Editing a nanobody against a bacterial peptidyl-prolyl isomerase

The surface covered by the binder was a patch of aromatic and aliphatic side chains, bordered by charged residues and a glycine-rich loop, on a peptidyl-prolyl cis-trans isomerase from Pseudomonadota. The binder was a nanobody of 117 residues. All structures and binding effects described here were computed, not measured.

Target sequence: MKTSTALALLLSTACALPLAAQAEVLPSGVNIDHLKVGTGAQPTADSTVKVHYRGTLADGKEFDSSYKRGEPISFPLKGVIPCWTEGVQKMKVGGKAKLVCPPATAYGSRGAGGVIPPDATLTFEIELLDVTAR

Starting nanobody: QVQLQESGGGLVEAGGSLRLSCLGSGLLSDFNLVGWFRQAPGKEREFVASIYWSGGSTNYADSVKGRFTISRDNAKNTVYLQMSSLKPEDTAVYYCAGGYLYYFDVWGQGTQVTVSS

Folding the sequences together gives this model.
């Protein structure tokens, strides 16, 4: 059937996907779109990670960015919102991903300090720069 | 693990100033964000101000903008809240908190600020 098609089966064949996008949805409802798949270490829940990131609200308003501060940030994965704890564990060093965080995996109905409104779905673009186990 | 201790609260007349301090038992630089919150009797705890440890970016509640200043001193392992033009409405227990990405899970025990009219 597809002997002449560019959608080769290949496949053995993973064929020509229109994009090299790699998306997954976690049981918690977190969406991960791997914009660039990393080749380095993969963190666990006990890891400390170093990232660049940008956070936006559903209307596209940026509420936080390490790029604007001019330097990456390090933190333990178990000490942040569940969206990051779960989602960053799916990345490898050198990767970049977009996480879409339902409110239940972020700041819920309370929001955060006048920066994040109640019941906000958040989008983060995250570059994973380094992982240390600790 | 890190414990936070506030100090500098007290009684002050309206229009006056106070400076609160927050000292950590471990390095505050282990947090990416340190903040001040307050709780008046019978009210929910509310955000006052925050500072990113790296880079020093700040954020303030609208009710305190222009009157309160958050700052940090790396050498003293301390975060400050300079409060000026104080109003009776600023009367509350003030808490220092540490965390990451606006997720604050380490809290001090609080210091009372009372502003008399």
């Amino acid at each position: 059937m597809k002997t002449s098609t560019a959608l080769a089966l290949l496949l053995s064949t993973a064929c020509a996907l229109p994009l090299a996008a790699q998306a997954e949805v976690l049981p918690s409802g977190v969406n991960i779109d791997h914009l660039k798949v990393g080749t380095g270490a993969q963190p666990t829940a006990d890891s400390t990670v170093k990232v660049h990131y940008r956070g936006t609200l559903a209307d596209g308003k940026e509420f936080d960015s390490s790029y604007k501060r001019g330097e990456p940030i390090s933190f333990p994965l178990k000490g942040v919102i569940p969206c990051w704890t779960e989602g960053v564990q799916k990345m490898k060093v050198g990767g970049k991903a977009k996480l879409v965080c339902p409110p239940a995996t972020a700041y819920g109905s309370r929001g955060a300090g006048g920066v994040i409104p109640p019941d906000a779905t958040l989008t983060f673009e995250i570059e994973l720069l380094d992982v240390t186990a600790r | 693990q890190v414990q936070l201790q506030e100090s500098g609260g007290g009684l002050v007349e309206a229009g006056g100033s106070l400076r609160l301090s927050c000292l950590g038992s471990g390095l505050l630089s282990d947090f990416n964000l340190v903040g001040w919150f307050r709780q008046a009797p019978g009210k929910e705890r509310e955000f006052v101000a925050s500072i990113y440890w790296s880079g020093g970016s700040t954020n303030y509640a609208d009710s305190v903008k222009g009157r309160f200043t958050i700052s940090r001193d790396n050498a003293k392992n301390t975060v400050y809240l300079q409060m000026s033009s104080l109003k009776p409405e600023d009367t509350a227990v003030y808490y220092c908190a540490g965390g990451y990405l606006y997720y604050f899970d380490v809290w001090g025990q609080g210091t009372q600020v009372t502003v008399s009219s």

Numbering runs sequentially along each chain and follows no antibody scheme. At the outset, the nanobody's CDR3 loop lay against target residues including Tyr53, Phe75, Val80 and Trp84, while CDR2 met the target's Asp64, Arg69 and Glu71. Every edit was made in the nanobody, and each mutant was compared with the best design up to that point, called the parent sequence.

The first mutant carried p.Tyr52Arg in CDR2, where the tyrosine hydrogen-bonded to target Asp64 and rested against target Arg69. Against the parent sequence, it likely lost on binding. No reliable pose emerged, and the edit was dropped. Arginine could pair with Asp64, but it also brought a positive charge near Arg69, and in this background the cost may have outweighed the gain.

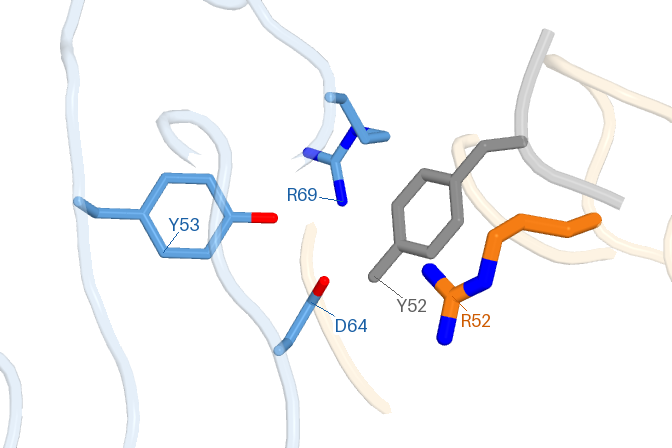
The p.Tyr52Arg edit near target Tyr53, Asp64 and Arg69, with the old side chain gray, the new one orange and target residues blue. Dashes in these pictures mark polar contacts in a single prediction; the text goes by what most predictions agree on, which may be fewer bonds.

The edit p.Ser57Leu replaced a CDR2 serine that only grazed target Arg69. Modelled binding held steady. Leucine found no lasting partner, which suggested that the position lay too far out for extra hydrophobic bulk to matter. Serine was retained.

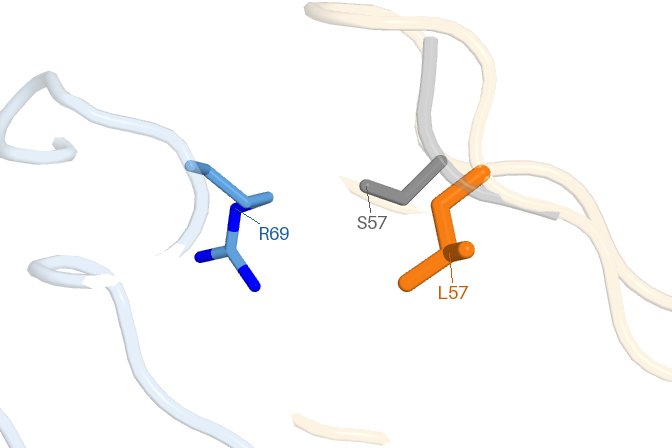
The p.Ser57Leu edit beside target Arg69.

The next mutant combined p.Asn32Gln and p.Tyr52His. In CDR1, Asn32 lay against target Ile73, while Tyr52 touched target Asp64 and Arg69. Together the substitutions enhanced predicted affinity, and both entered the parent sequence. Gln32 hydrogen-bonded to target Tyr53, plausibly because its extra methylene lengthened the reach of the amide. His52 gave up the bond to Asp64 but formed one to Arg69, and the nanobody's Leu101 gained contact with target Val80. The credit could not be divided between the two edits.

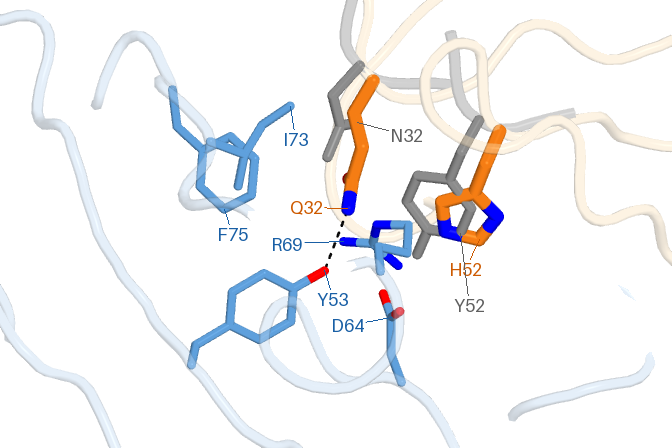
The p.Asn32Gln and p.Tyr52His edits with target Tyr53, Asp64, Arg69, Ile73 and Phe75.

In CDR3, p.Leu101Ile altered a residue that sat among target Tyr53, Phe75, Val80 and Trp84, its backbone hydrogen-bonded to target Tyr107. As far as predicted binding went, the edit was beneficial, and it was kept. Isoleucine preserved the backbone bond and the contacts with Tyr53 and Trp84, but exchanged Phe75 and Val80 for target Ile73 and Phe124. The two side chains are isomers, so moving the branch nearer the backbone probably improved the fit to this pocket.

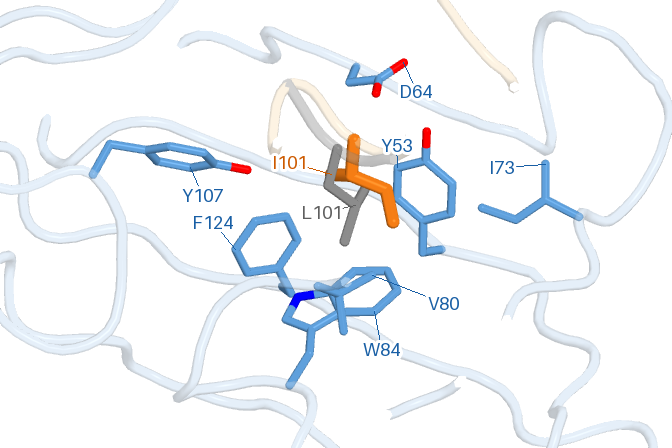
The p.Leu101Ile edit among target Tyr53, Asp64, Ile73, Val80, Trp84, Tyr107 and Phe124.

Three adjacent CDR3 residues were then changed by p.Ile101Tyr, p.Tyr102Ile and p.Tyr103Phe. Ile101 occupied the pocket, Tyr102 touched target Asp64, Tyr107 and Val115, and Tyr103 covered target Gly79, Val80 and Ile81. Applied to the parent sequence, the set strongly disfavored binding in the model. The mutant could not be placed on the target with confidence and was discarded. With so much of the loop altered, this result alone could not single out a cause.

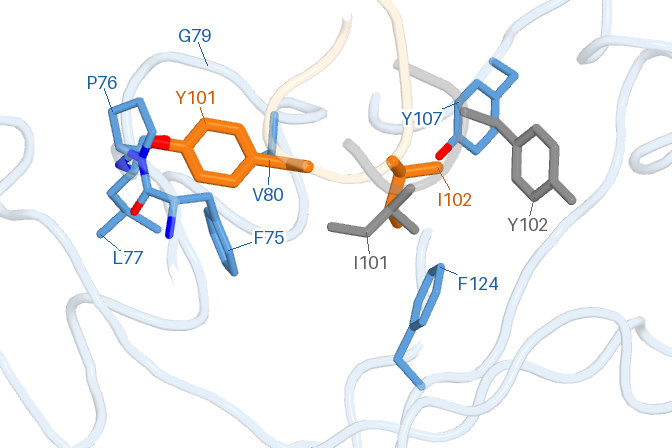
The p.Ile101Tyr and p.Tyr102Ile edits laid onto the parent's pose, near target Phe75, Pro76, Val80, Tyr107 and Phe124.

The edit p.His52Glu replaced a histidine that, in the current parent, only brushed target Arg69. This mutant likely lost on binding by a wide margin and was not kept. It had no dependable pose. Although glutamate might have paired with Arg69, target Asp64 was also nearby, and repulsion between the carboxylates was a possible explanation.

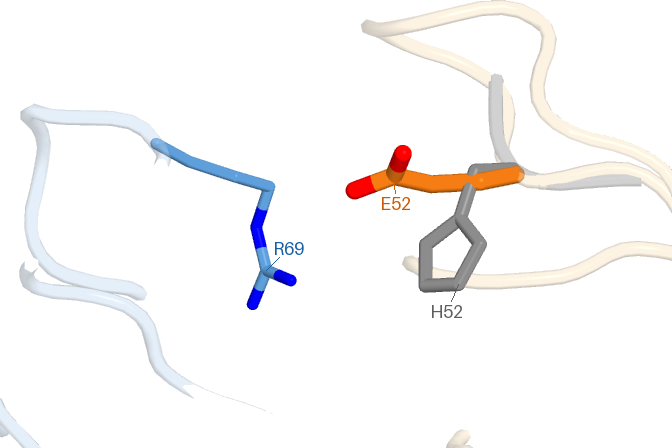
The p.His52Glu edit laid onto the parent's pose, beside target Arg69.

Next, p.Ile101Tyr was made alone, replacing the isoleucine held by target Tyr53, Ile73, Trp84 and Phe124. Modelled binding dropped sharply, and isoleucine stayed. The prediction gave no settled complex, so this edit could by itself have accounted for the result of the triple mutant. Tyrosine may have been too long for the pocket, or its hydroxyl may have been buried without a partner.

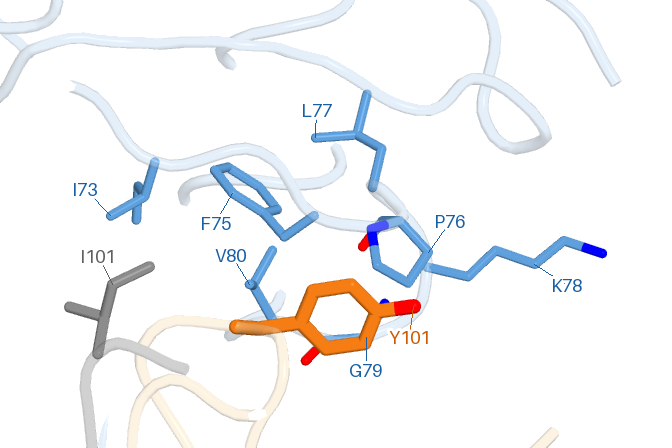
The p.Ile101Tyr edit laid onto the parent's pose, near target Ile73, Phe75, Pro76 and Val80.

Another mutant paired p.Tyr100Trp with p.Ile101Phe. Tyr100, also in CDR3, lay on target Phe75 and Pro76, next to the pocket holding Ile101. The substitutions reduced predicted affinity and were set aside. Trp100 added contact with target Ile73. Phe101 kept the backbone bond and reached target Phe75 and Val80, though it lost Phe124. A like-charge approach between nanobody Arg45 and target Arg110 also disappeared. These contacts did not explain the decline, although two enlarged neighbors may have strained the loop.

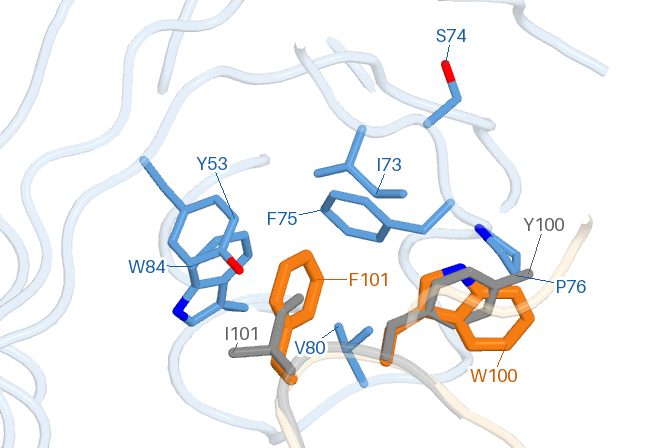
The p.Tyr100Trp and p.Ile101Phe edits with target Tyr53, Ile73, Phe75, Pro76, Val80 and Trp84.

The edit p.Asn59Asp changed a CDR2 asparagine that rested on target Val115, in the glycine-rich loop. For predicted binding it was severely detrimental, and it was rejected. No trustworthy pose was found. Because the two side chains have nearly the same shape, the likely causes were the new charge beside a nonpolar residue and the loss of the amide as a hydrogen-bond donor.

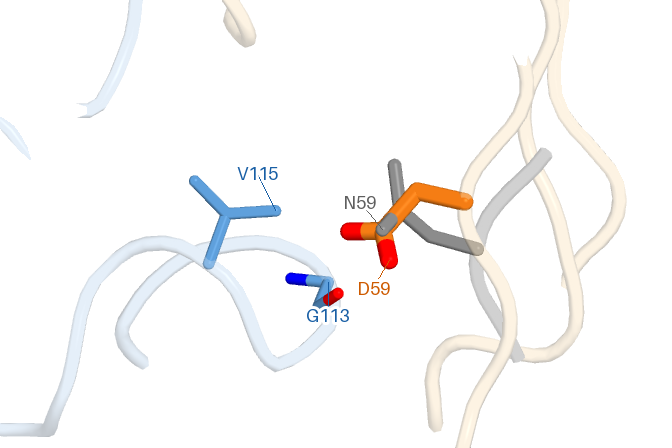
The p.Asn59Asp edit beside target Gly113 and Val115.

Near the end of CDR3, p.Asp105Thr replaced an aspartate in slight contact with target Gly79. Applied to the parent sequence, it favored binding in the model and was carried forward. Threonine touched Gly79 just as lightly, but its surroundings shifted. The nanobody's Tyr103 gained contact with target Tyr107 while Tyr102 lost it, Ile101 left target Phe124, and nanobody Arg45 no longer lay close to target Arg110. The benefit was therefore probably indirect, arising from a resettled loop or eased repulsion.

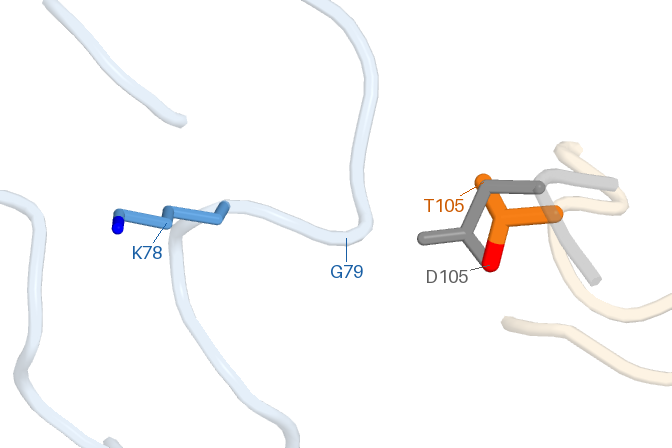
The p.Asp105Thr edit near target Lys78 and Gly79.

In this parent, His52 lay against target Arg69 and hydrogen-bonded to it, and p.His52Arg was tested there. Against the parent sequence, the mutant likely lost heavily on binding. It yielded no credible pose, and histidine was retained. Exchanging a hydrogen-bond partner of Arg69 for a like charge, with nothing else altered, was a plausible cause.

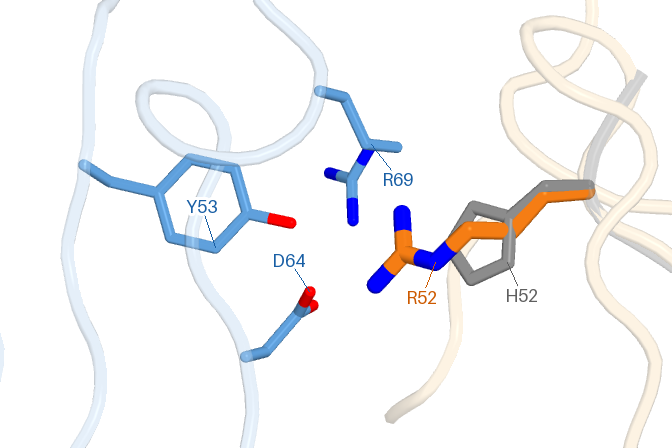
The p.His52Arg edit laid onto the parent's pose, near target Tyr53, Asp64 and Arg69.

The edit p.Ile101Phe was then made singly, at a point when the isoleucine touched target Tyr53, Val80 and Trp84. Modelled binding fell, and the parent was unchanged. Phenylalanine kept those contacts and the backbone bond to target Tyr107, and added target Ile73 and Phe75. The pocket could thus house a plain ring, but broader contact did not mean a better fit in this background, for reasons the contacts did not reveal.

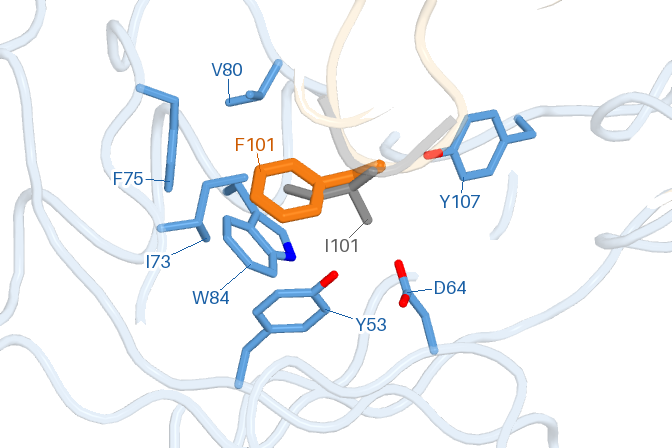
The p.Ile101Phe edit among target Tyr53, Asp64, Ile73, Phe75, Val80, Trp84 and Tyr107.

The edit p.Tyr103Phe removed the hydroxyl from a ring that lay across target Gly79, Val80, Ile81 and Tyr107. The substitution reduced predicted affinity and was not adopted. Phenylalanine held the first three contacts but lost Tyr107, suggesting that the hydroxyl end of tyrosine helped span this surface.

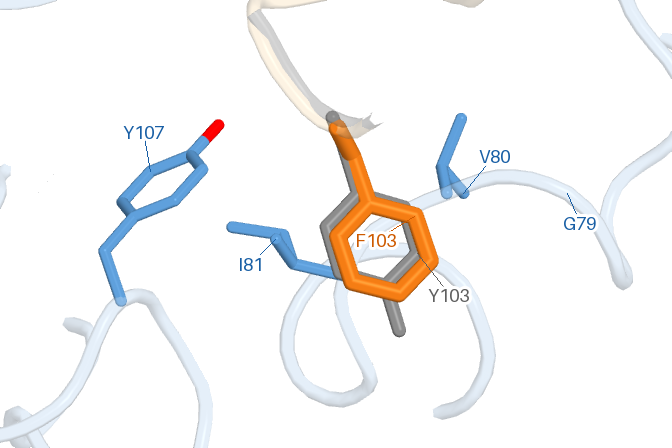
The p.Tyr103Phe edit with target Gly79, Val80, Ile81 and Tyr107.

The following mutant brought together p.Leu33Asp, p.His52Arg and p.Ile101Phe. Leu33, in CDR1, had no persistent contact with the target, His52 bonded to target Arg69, and Ile101 sat in the pocket. As far as predicted binding went, the combination was beneficial, and it became the parent sequence. Arg52 formed a salt bridge with target Asp64 despite remaining near Arg69, and Phe101 made the same contacts as in its single mutant. Hydrogen bonds from nanobody Ser54 to target Glu71 and from nanobody Asn59 to the backbone of target Gly113 were lost.

Both p.His52Arg and p.Ile101Phe had lowered predicted binding when made alone, so their effects depended on context. Asp33 had no stable target contact, but it may have oriented Arg52 or offset its charge from within the nanobody. No mutant isolated that contribution.

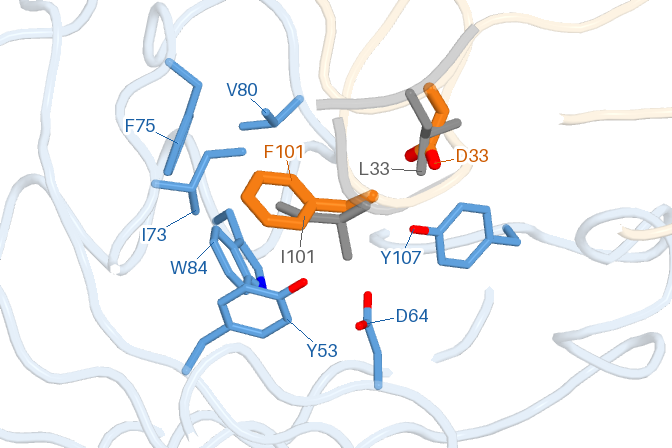
The p.Ile101Phe and p.Leu33Asp edits, shown with target Tyr53, Asp64, Ile73, Phe75, Val80, Trp84 and Tyr107.

With p.Tyr103Met, a flexible chain replaced the ring covering target Gly79, Val80, Ile81 and Tyr107. The edit strongly disfavored binding in the model, and tyrosine stayed. Methionine kept the last three contacts and reached target Trp84, but left Gly79. Since phenylalanine had also fallen short, the site appeared to prefer both a flat ring and its hydroxyl.

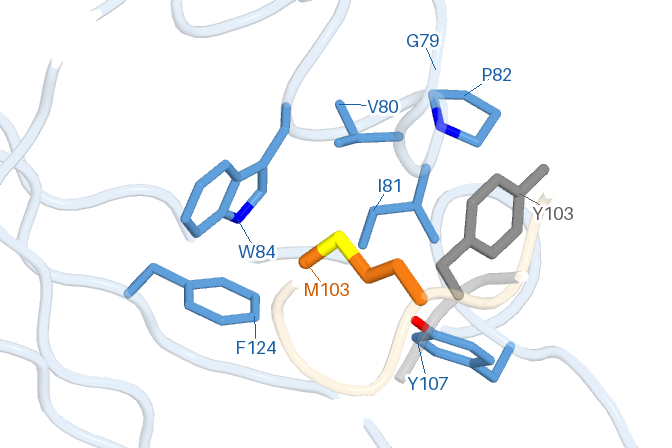
The p.Tyr103Met edit near target Gly79, Val80, Ile81, Trp84 and Tyr107.

A further mutant carried p.Gln32Trp, p.Asn59Phe and p.Tyr102Leu. Gln32 bonded to target Tyr53 and touched Ile73, Asn59 skimmed target Gly113, Gly114 and Val115, and Tyr102 lay against target Asp64 and Val115. Against the parent sequence, it likely lost by a large margin, and none of the edits was kept. Trp32 touched target Arg69 and Ile73 but lacked the bond to Tyr53. Phe59 rested on Val115, and Leu102 exchanged Asp64 for target Ala112. The added hydrophobic surface apparently did not repay the lost polar contacts, though no single edit could be blamed.

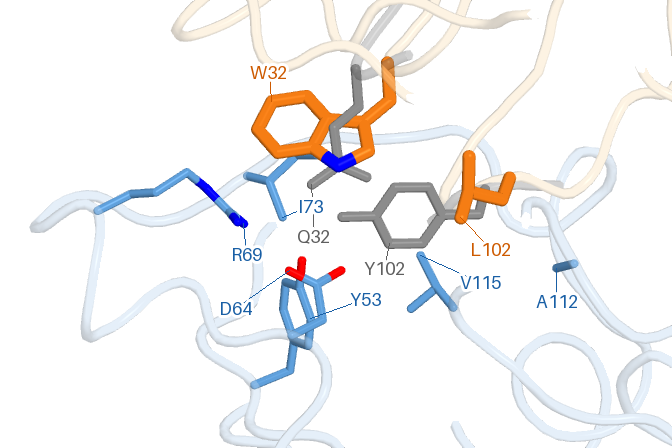
The p.Gln32Trp and p.Tyr102Leu edits with target Tyr53, Asp64, Arg69, Ile73, Ala112 and Val115.

The edit p.Tyr100Phe took the hydroxyl from the ring lying on target Phe75 and Pro76. Modelled binding stayed about level, so the parent was retained. Phenylalanine kept both contacts and added target Ile73, implying that the hydroxyl mattered little here.

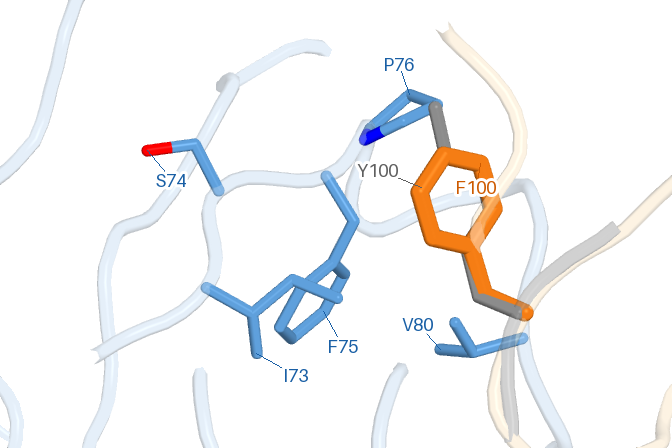
The p.Tyr100Phe edit with target Ile73, Ser74, Phe75, Pro76 and Val80.

The edit p.Arg52Ala removed the side chain that paired with target Asp64 and lay near target Arg69. The substitution greatly reduced predicted affinity and was rejected. Alanine had no lasting hold on the target, and nanobody Tyr102 lost its own contact with Asp64. In this background the salt bridge appeared to be worth much more than relief from the neighboring positive charge.

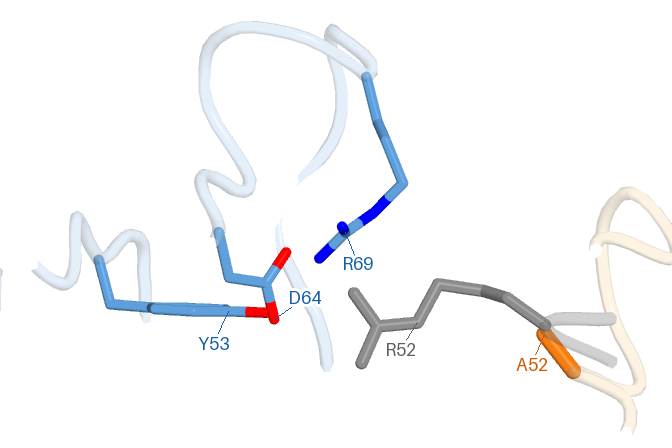
The p.Arg52Ala edit near target Tyr53, Asp64 and Arg69.

The best design overall was the mutant that introduced Asp33, Arg52 and Phe101 together. It differed from the starting nanobody by p.Asn32Gln, p.Leu33Asp, p.Tyr52Arg, p.Leu101Phe and p.Asp105Thr, and it was predicted to bind far better, with a confidently modelled interface.

Final nanobody: QVQLQESGGGLVEAGGSLRLSCLGSGLLSDFQDVGWFRQAPGKEREFVASIRWSGGSTNYADSVKGRFTISRDNAKNTVYLQMSSLKPEDTAVYYCAGGYFYYFTVWGQGTQVTVSS

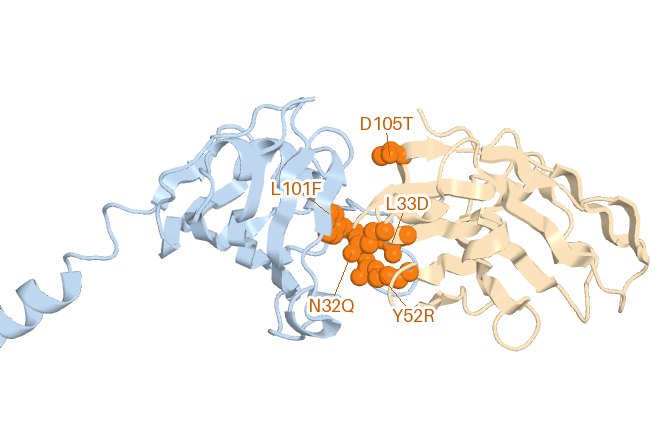
The final complex, with the target pale blue, the nanobody pale orange and side chains that differ from the start as orange spheres.

The predictions favored an interface carried by nanobody residues 100 to 103. Position 100 suited tyrosine or phenylalanine over target Phe75 and Pro76. Position 101 needed a nonpolar side chain in the pocket formed around target Tyr53 and Trp84, with its backbone bonded to target Tyr107. Isoleucine was preferred there as a single edit, and phenylalanine only alongside Asp33 and Arg52. Tyrosine was favored at 103, across target Gly79 to Ile81, and was retained at 102, though never replaced there in isolation.

Around this core, the predictions favored Gln32 reaching target Tyr53, threonine over aspartate at 105, and Arg52 paired with target Asp64, the last only in the company of Asp33 and Phe101. Framework Glu44 and Phe47 completed the final interface against target Arg110 and Gly113. The modelled changes to avoid were tyrosine at 101, phenylalanine or methionine at 103, glutamate or alanine at 52, aspartate at 59, and the joint replacement of Gln32, Asn59 and Tyr102 with more hydrophobic side chains.